Edits to a minibinder against a Streptomyces HEAT repeat domain-containing protein

The target is a HEAT repeat domain-containing protein from Streptomyces.

Target sequence: MRAVERLVTIALSDESHPVRESALHATCAAATHHELPYRVVEPLAVAADDFEPVLLDYVLGILAATHDPAALPVVERFLRHPHPEVRRVAAEEVRELRRSRESARPTAGGSPDVRRICSA

Starting binder sequence: MEPPELFKKARELFRQGKYEEAAVLYAQGASQRRLTEEEFLMVLASLFLLLMKKEGLTRDEIIEEIRELGVDTEKFERVLRRR

Predicted structure:
Amino acid sequence: MRAVERLVTIALSDESHPVRESALHATCAAATHHELPYRVVEPLAVAADDFEPVLLDYVLGILAATHDPAALPVVERFLRHPHPEVRRVAAEEVRELRRSRESARPTAGGSPDVRRICSA
Amino acid sequence: MEPPELFKKARELFRQGKYEEAAVLYAQGASQRRLTEEEFLMVLASLFLLLMKKEGLTRDEIIEEIRELGVDTEKFERVLRRR
Repeated sequence: MRAVERLVTIALSDESHPVRESALHATCAAATHHELPYRVVEPLAVAADDFEPVLLDYVLGILAATHDPAALPVVERFLRHPHPEVRRVAAEEVRELRRSRESARPTAGGSPDVRRICSA
Repeated sequence: MEPPELFKKARELFRQGKYEEAAVLYAQGASQRRLTEEEFLMVLASLFLLLMKKEGLTRDEIIEEIRELGVDTEKFERVLRRR
């Protein structure tokens, strides 16, 4: 998972906003090819409050795609975000994470469609 | 601009070594439709070639890390060689 760790580092620290967005998009796309462990994307959760709304939509989708119960309280904080698009995405991802938790599966039972977050 | 035109332009920028600009255009196209495997590999290659310049990573180190994503590393290696 080192490749994803590097994408996450780019998303958090690159001086270029378009490069940061590209890194988040690539992380979203990687999540559709391989189920990512929460620990690999956890730095995005730690820094979630620092992302502007466009980038935050990617972050919420990435965290939810882990299907890890640790992601739920992070995404729940954004249900009251000032931006309506962020609130909509957060609500959708909370429902996905709650579904996964209630299934009580030790591994992912299915990945959400991260593409819907990355599409206009 | 439509995704086929964006991806064609991004590929040309990639050939010129303009990896930041290529990655931006791939992301713009990706917001409009799902990327193919080749297009996803081009995004990864663009970002990782930027990292090579910044951090001194070798091509072999990048390929080894990419293997863990479960993508076709032979195709990824061919993308890296095209520049």

Every structure and binding outcome described here comes from computation rather than experiment.

1. Against the target, F40L, L51I and E68D together make for a worse predicted binder. In the starting design, Phe40 lies against the target's Ala26, Ala29, Ala30 and His33, Leu51 meets its Arg6 and Ile10, and Glu68 hydrogen-bonds to its Met1 backbone. The variant cannot be placed reliably on the target. These conservative edits may cost reach or fit, but their effects cannot be separated, and the starting design is kept.

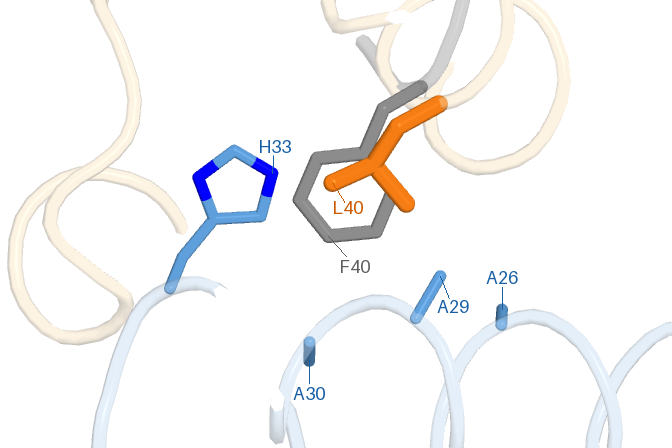
F40L near the target's Ala26, Ala29, Ala30 and His33, with the old side chain gray, the new one orange and target residues blue. These views use one predicted model apiece and draw its polar contacts as dashes; only those that persist from model to model count as bonds in the text.

2. For A27T, the prediction is a large improvement. Ala27, in the binder's second helix, only rests against the target's Ser22. Threonine keeps that contact, hydrogen-bonds to Ser22 and also reaches the target's His25. The gain probably comes from a compact side chain offering both a hydroxyl for the serine and extra surface for packing. The edit is carried forward.

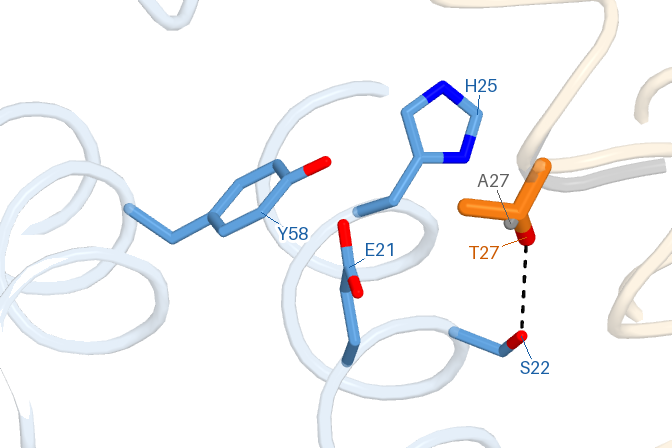
A27T with the target's Glu21, Ser22, His25 and Tyr58.

3. Once L69N is made, the binder is expected to grip the target far more loosely than the best design so far does. Leu69, in the fourth helix, sits against the target's Ala3, whereas asparagine leaves no dependable model of the complex. A polar amide is probably a poor partner for alanine's methyl group. Leucine stays.

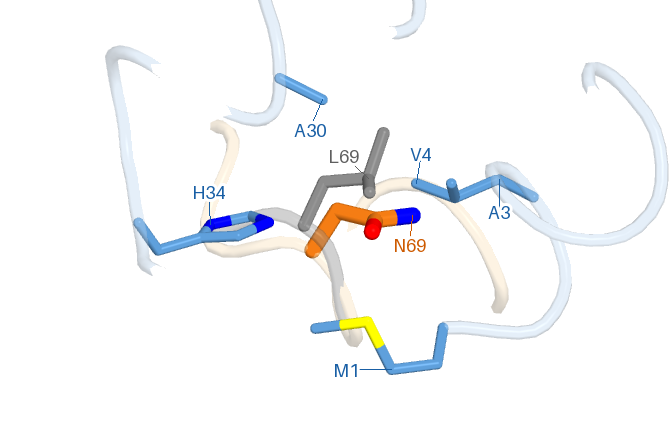
L69N with the target's Met1, Ala3, Val4, Ala30 and His34.

4. Applied to this binder, E68M is predicted to be highly detrimental to binding. Glu68, also in the fourth helix, hydrogen-bonds to the backbone of the target's Met1 and Arg2. Methionine merely grazes the target's Met1 and His34, and the binder's Val71 loses its contact with the target's His33. The carboxylate appears to secure the beginning of the target chain in a way that a nonpolar side chain cannot, and it is retained.

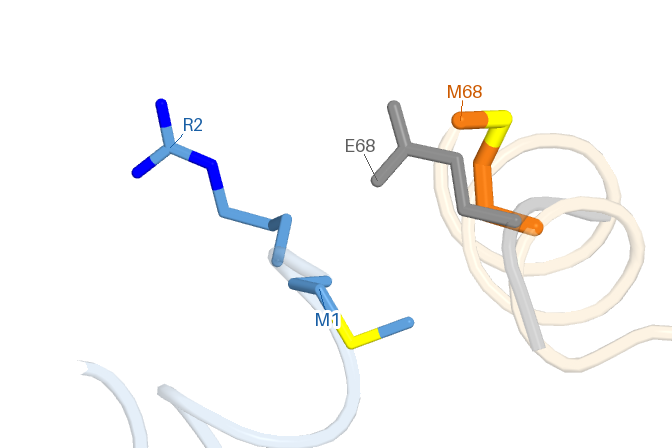
E68M beside the target's Met1 and Arg2.

5. The combination of A23Y, L47I, L51P and V71L makes for a much worse predicted binder. Beforehand, the binder's Ala23 and Leu47 both engage the target's Ser22, Leu51 meets its Arg6 and Ile10, and Val71 touches its His33. Afterwards, the binding arrangement is uncertain. Proline may disrupt the third helix and tyrosine may crowd the site, though neither is tested alone. All four edits are dropped.

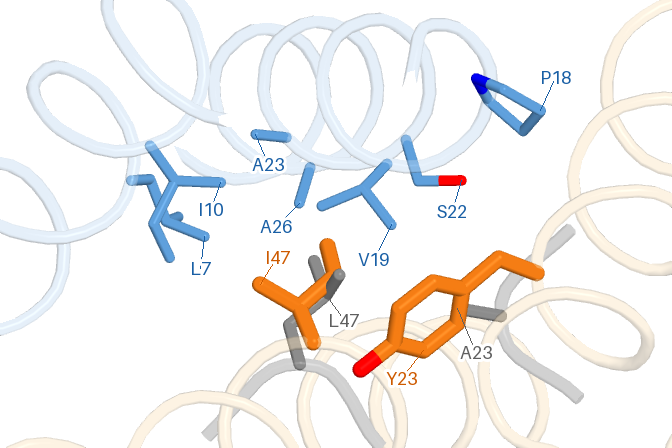
L47I and A23Y with target residues including Leu7, Val19 and Ser22.

6. For E20L, T27D, F48M and L69R together, the prediction is a major setback. The edits replace Glu20 and Thr27, which hydrogen-bond to the target's Ser16 and Ser22 respectively, along with Phe48 and Leu69, which both cover its Ala3. No trustworthy complex emerges. Arginine at position 69 may fit poorly for the same reason as asparagine, but any of the edits could contribute, and none is kept.

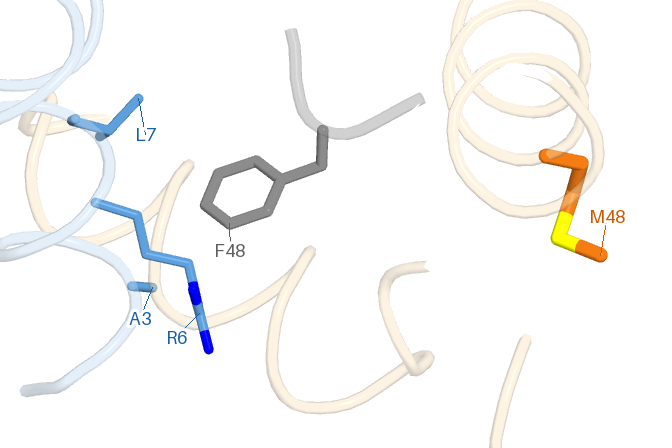
F48M near the target's Ala3, Arg6 and Leu7, with the variant laid onto the earlier design's pose.

7. With A30L, F48S, I66F and L69K, the modelled grip is far looser than that of the best design so far. The binder's Ala30 had rested on the target's His25, while Phe48, Leu69 and, marginally, Ile66 gathered around its Ala3. The variant has no well-defined position on the target. Serine and lysine plausibly strip away the nonpolar cover for Ala3, although the two enlarged side chains could also interfere. The set is discarded.

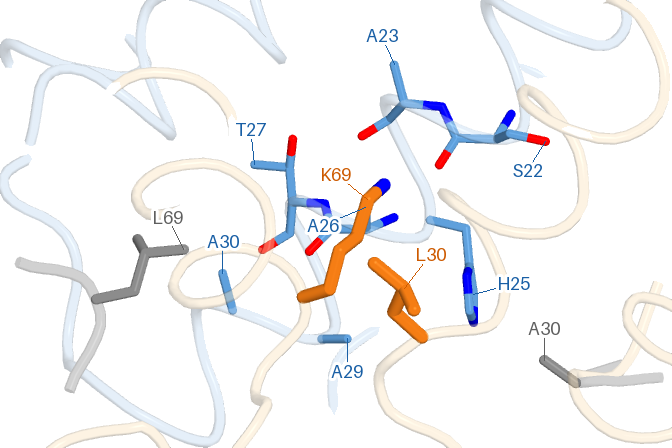
L69K and A30L with target residues including His25, Ala26, Ala29 and Ala30, the variant laid onto the earlier design's pose.

8. S31K is predicted to be beneficial for binding. Ser31, in the second helix, has no consistent partner on the target, whereas lysine forms a salt bridge with the target's Glu21. A longer, positively charged side chain seems to recruit an acidic group that serine cannot reach, without giving up an existing contact. Lys31 joins Thr27 in the best design so far.

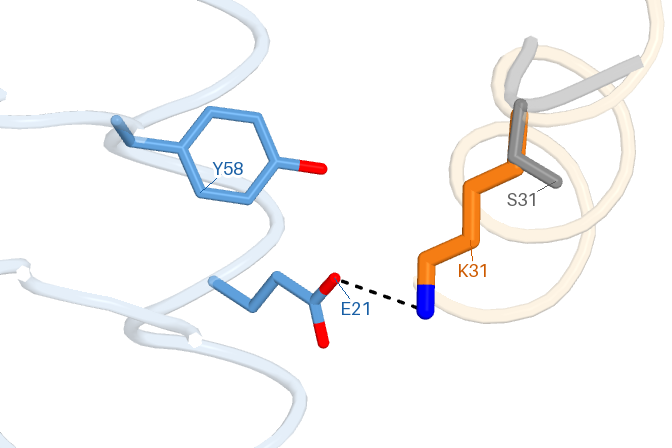
S31K with the target's Glu21 and Tyr58.

9. Against the target, E20F, R34Q and I66W make for a much poorer predicted binder. Glu20 had engaged the target's Ser16 and Val19, the loop residue Arg34 had hydrogen-bonded to its Ala120 backbone, and Ile66 had only skimmed its Ala3. The new complex is too uncertain to interpret. Lost hydrogen bonds and crowding by tryptophan are both possible causes, and the edits are set aside.

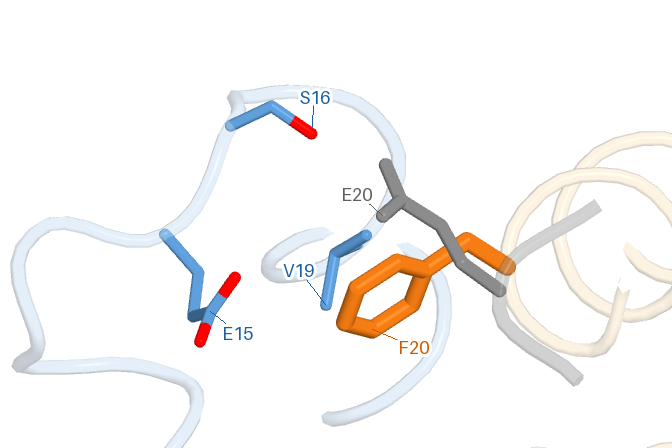
E20F near the target's Glu15, Ser16 and Val19.

10. For V24K, L35M, V43Q and L51Q together, the computed result is an improvement. In the third helix, Val43 had hardly reached the target's Ser22 and Ala26, but Gln43 hydrogen-bonds to Ser22, including its backbone, and to His25. Gln51 preserves leucine's packing on the target's Arg6 and Ile10 and adds a hydrogen bond to Arg6. Lys24 keeps valine's contact with the target's Pro18, while Met35 has less contact with its His25 than leucine had. The binder's Glu68 also gains a salt bridge with the target's Arg2. Glutamine can both donate and accept hydrogen bonds, which may suit these polar partners, but no edit can be credited individually. All four are carried forward.

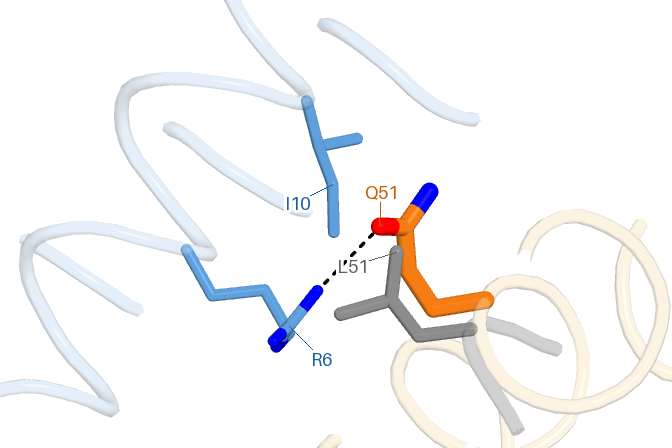
L51Q with the target's Arg6 and Ile10.

11. Once E20P, Q43E and E55R are made, the binder is expected to hold the target much more loosely than the best design so far does. The original residues hydrogen-bond to the target's Ser16 (Glu20) and its Ser22 and His25 (Gln43), or form a salt bridge with its Arg6 (Glu55). No reliable binding mode remains. Glu43 lacks glutamine's hydrogen-bond donor, Arg55 may repel Arg6, and proline may disturb the second helix. None is adopted.

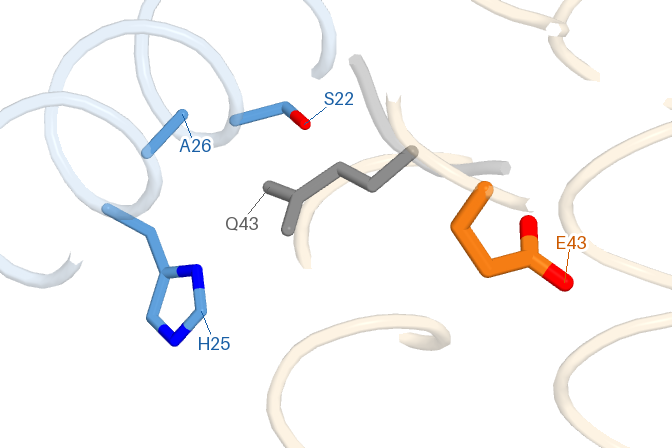
Q43E near the target's Ser22, His25 and Ala26, with the variant laid onto the earlier design's pose.

12. Applied together, F40Y, L44M, I66V and L69A are predicted to be strongly detrimental. Tyr40 keeps phenylalanine's packing on the target's Ala26 and Ala29 and adds a hydrogen bond to the Ala26 backbone. However, Met44 loses leucine's contact with the target's Leu7, Ala69 only brushes its Met1 and Ala3, and Val66 remains marginal. The bond from the binder's backbone at position 69 to the target's His34 also disappears, as does the packing of Gln51 on its Arg6. These losses seem to outweigh the new hydrogen bond, and the variant is dropped.

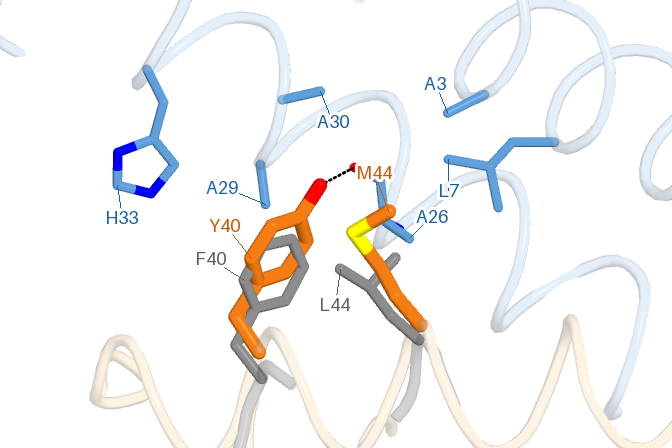
F40Y and L44M with the target's Ala3, Leu7, Ala26, Ala29, Ala30 and His33.

13. E20Y makes for a worse predicted binder. Glu20, in the second helix, hydrogen-bonds to the target's Ser16 and rests on its Val19. Tyrosine lies against both but forms no such bond. Aromatic packing apparently does not compensate for the polar interaction, consistent with the poorer variants containing leucine, phenylalanine or proline here. Glutamate stays.

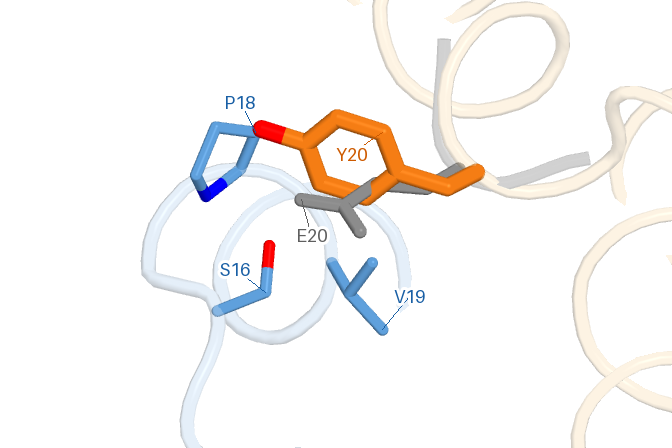
E20Y with the target's Ser16, Pro18 and Val19.

14. For L25Y, F40R and V79I, the prediction is an improvement. Binder positions 25 and 79 make no steady contact with the target before or after. Arg40, in the third helix, trades phenylalanine's packing on the target's Ala26 and Ala29 for a hydrogen bond and packing with its His33. Elsewhere, Glu20 gains packing on the target's Ser16, and Glu68 packs against its Met1 in place of bonding to that residue's backbone. Arginine's length and polar tip may suit His33, but the other edits could act indirectly. All three are kept.

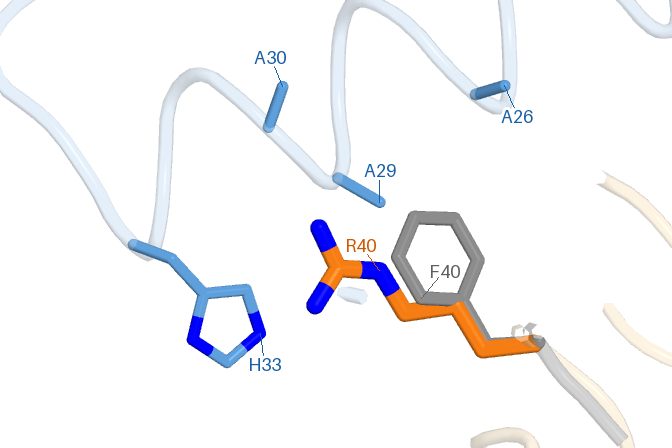
F40R with the target's Ala26, Ala29, Ala30 and His33.

15. With F48I, the expected grip is far weaker than that of the best design so far. Phe48, in the third helix, spans the target's Ala3, Arg6 and Leu7, whereas isoleucine scarcely reaches Arg6. The binder's Leu44 and Leu47 pick up contacts with Leu7, and Glu55 pairs with Arg6. However, Gln43 and Gln51 lose their hydrogen bonds to the target's Ser22 and Arg6 respectively, and Glu20 loses its packing on Ser16. The broad ring seems to help seat the wider interface, so hydrophobicity alone is probably insufficient. Phenylalanine is retained.

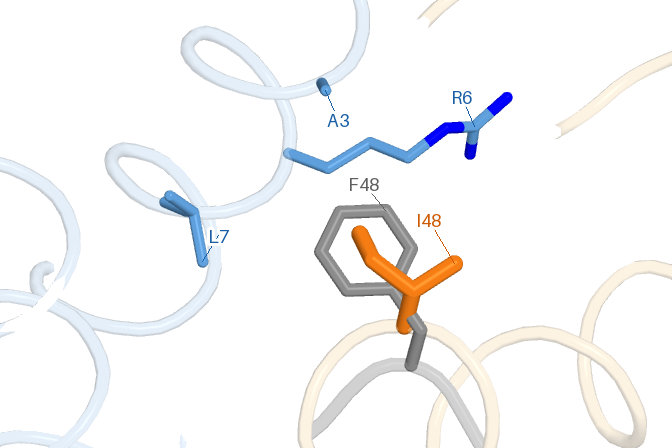
F48I with the target's Ala3, Arg6 and Leu7.

16. Applied to this binder, R40F, F48Y and R59V are predicted to be roughly neutral for binding. Phe40 returns to the target's Ala26 and Ala29, giving up His33. Tyr48 still packs against the target's Arg6, though not its Ala3 or Leu7, and position 59 remains without a steady partner. Leu44 gains contact with Leu7, while Glu20, Glu65 and Glu68 each lose some packing. The contacts do not clearly explain the level result, but an aromatic ring at position 48 appears tolerable in this combination. The best design so far is unchanged.

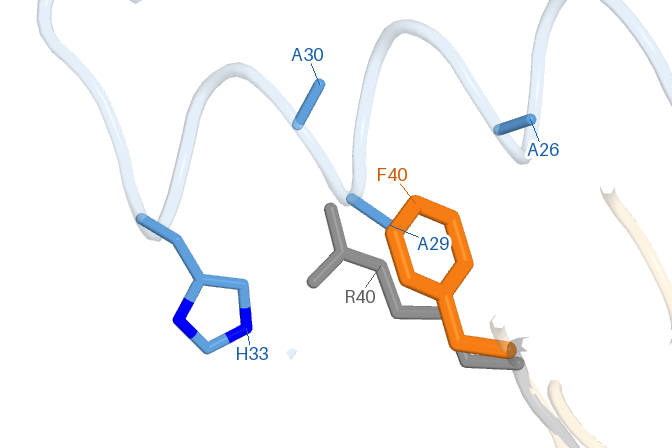
R40F with the target's Ala26, Ala29, Ala30 and His33.

The best design overall is variant 14, which carries V24K, L25Y, A27T, S31K, L35M, F40R, V43Q, L51Q and V79I. It is predicted to bind far better than the starting design, and its interface is modelled with confidence.

Final binder sequence: MEPPELFKKARELFRQGKYEEAAKYYTQGAKQRRMTEEERLMQLASLFLLQMKKEGLTRDEIIEEIRELGVDTEKFERILRRR

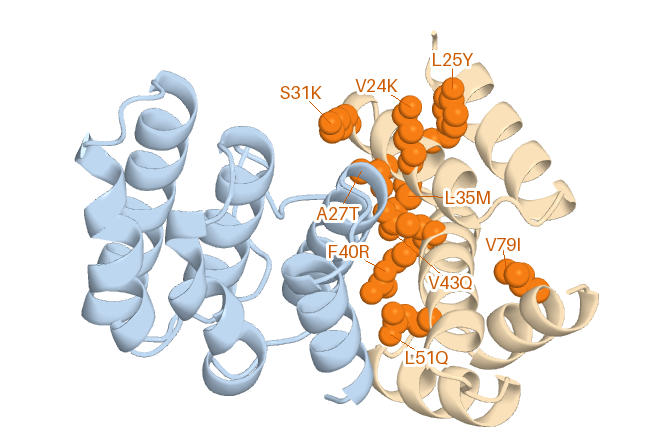
The whole final complex, with the target pale blue, the binder pale orange and side chains that differ from the start shown as orange spheres.

The predictions favor a binder that combines nonpolar packing around the target's Ala3 and Leu7 with well-matched polar contacts. Single edits support a broad aromatic ring at binder position 48, leucine at 69, glutamate at 20 and 68, threonine at 27 for the target's Ser22, and lysine at 31 for its Glu21. Glutamines at 43 and 51 and arginine at 40 supply further hydrogen bonds, although their support comes only from combined edits and phenylalanine also appears workable at 40. The final model also pairs the binder's Lys54 with the target's Asp14, and its Glu65 with the target's Arg6. The predictions argue against a smaller, nonaromatic side chain at 48, a polar one at 69, and exchanging the hydrogen bonds at 20 or 68 for packing alone.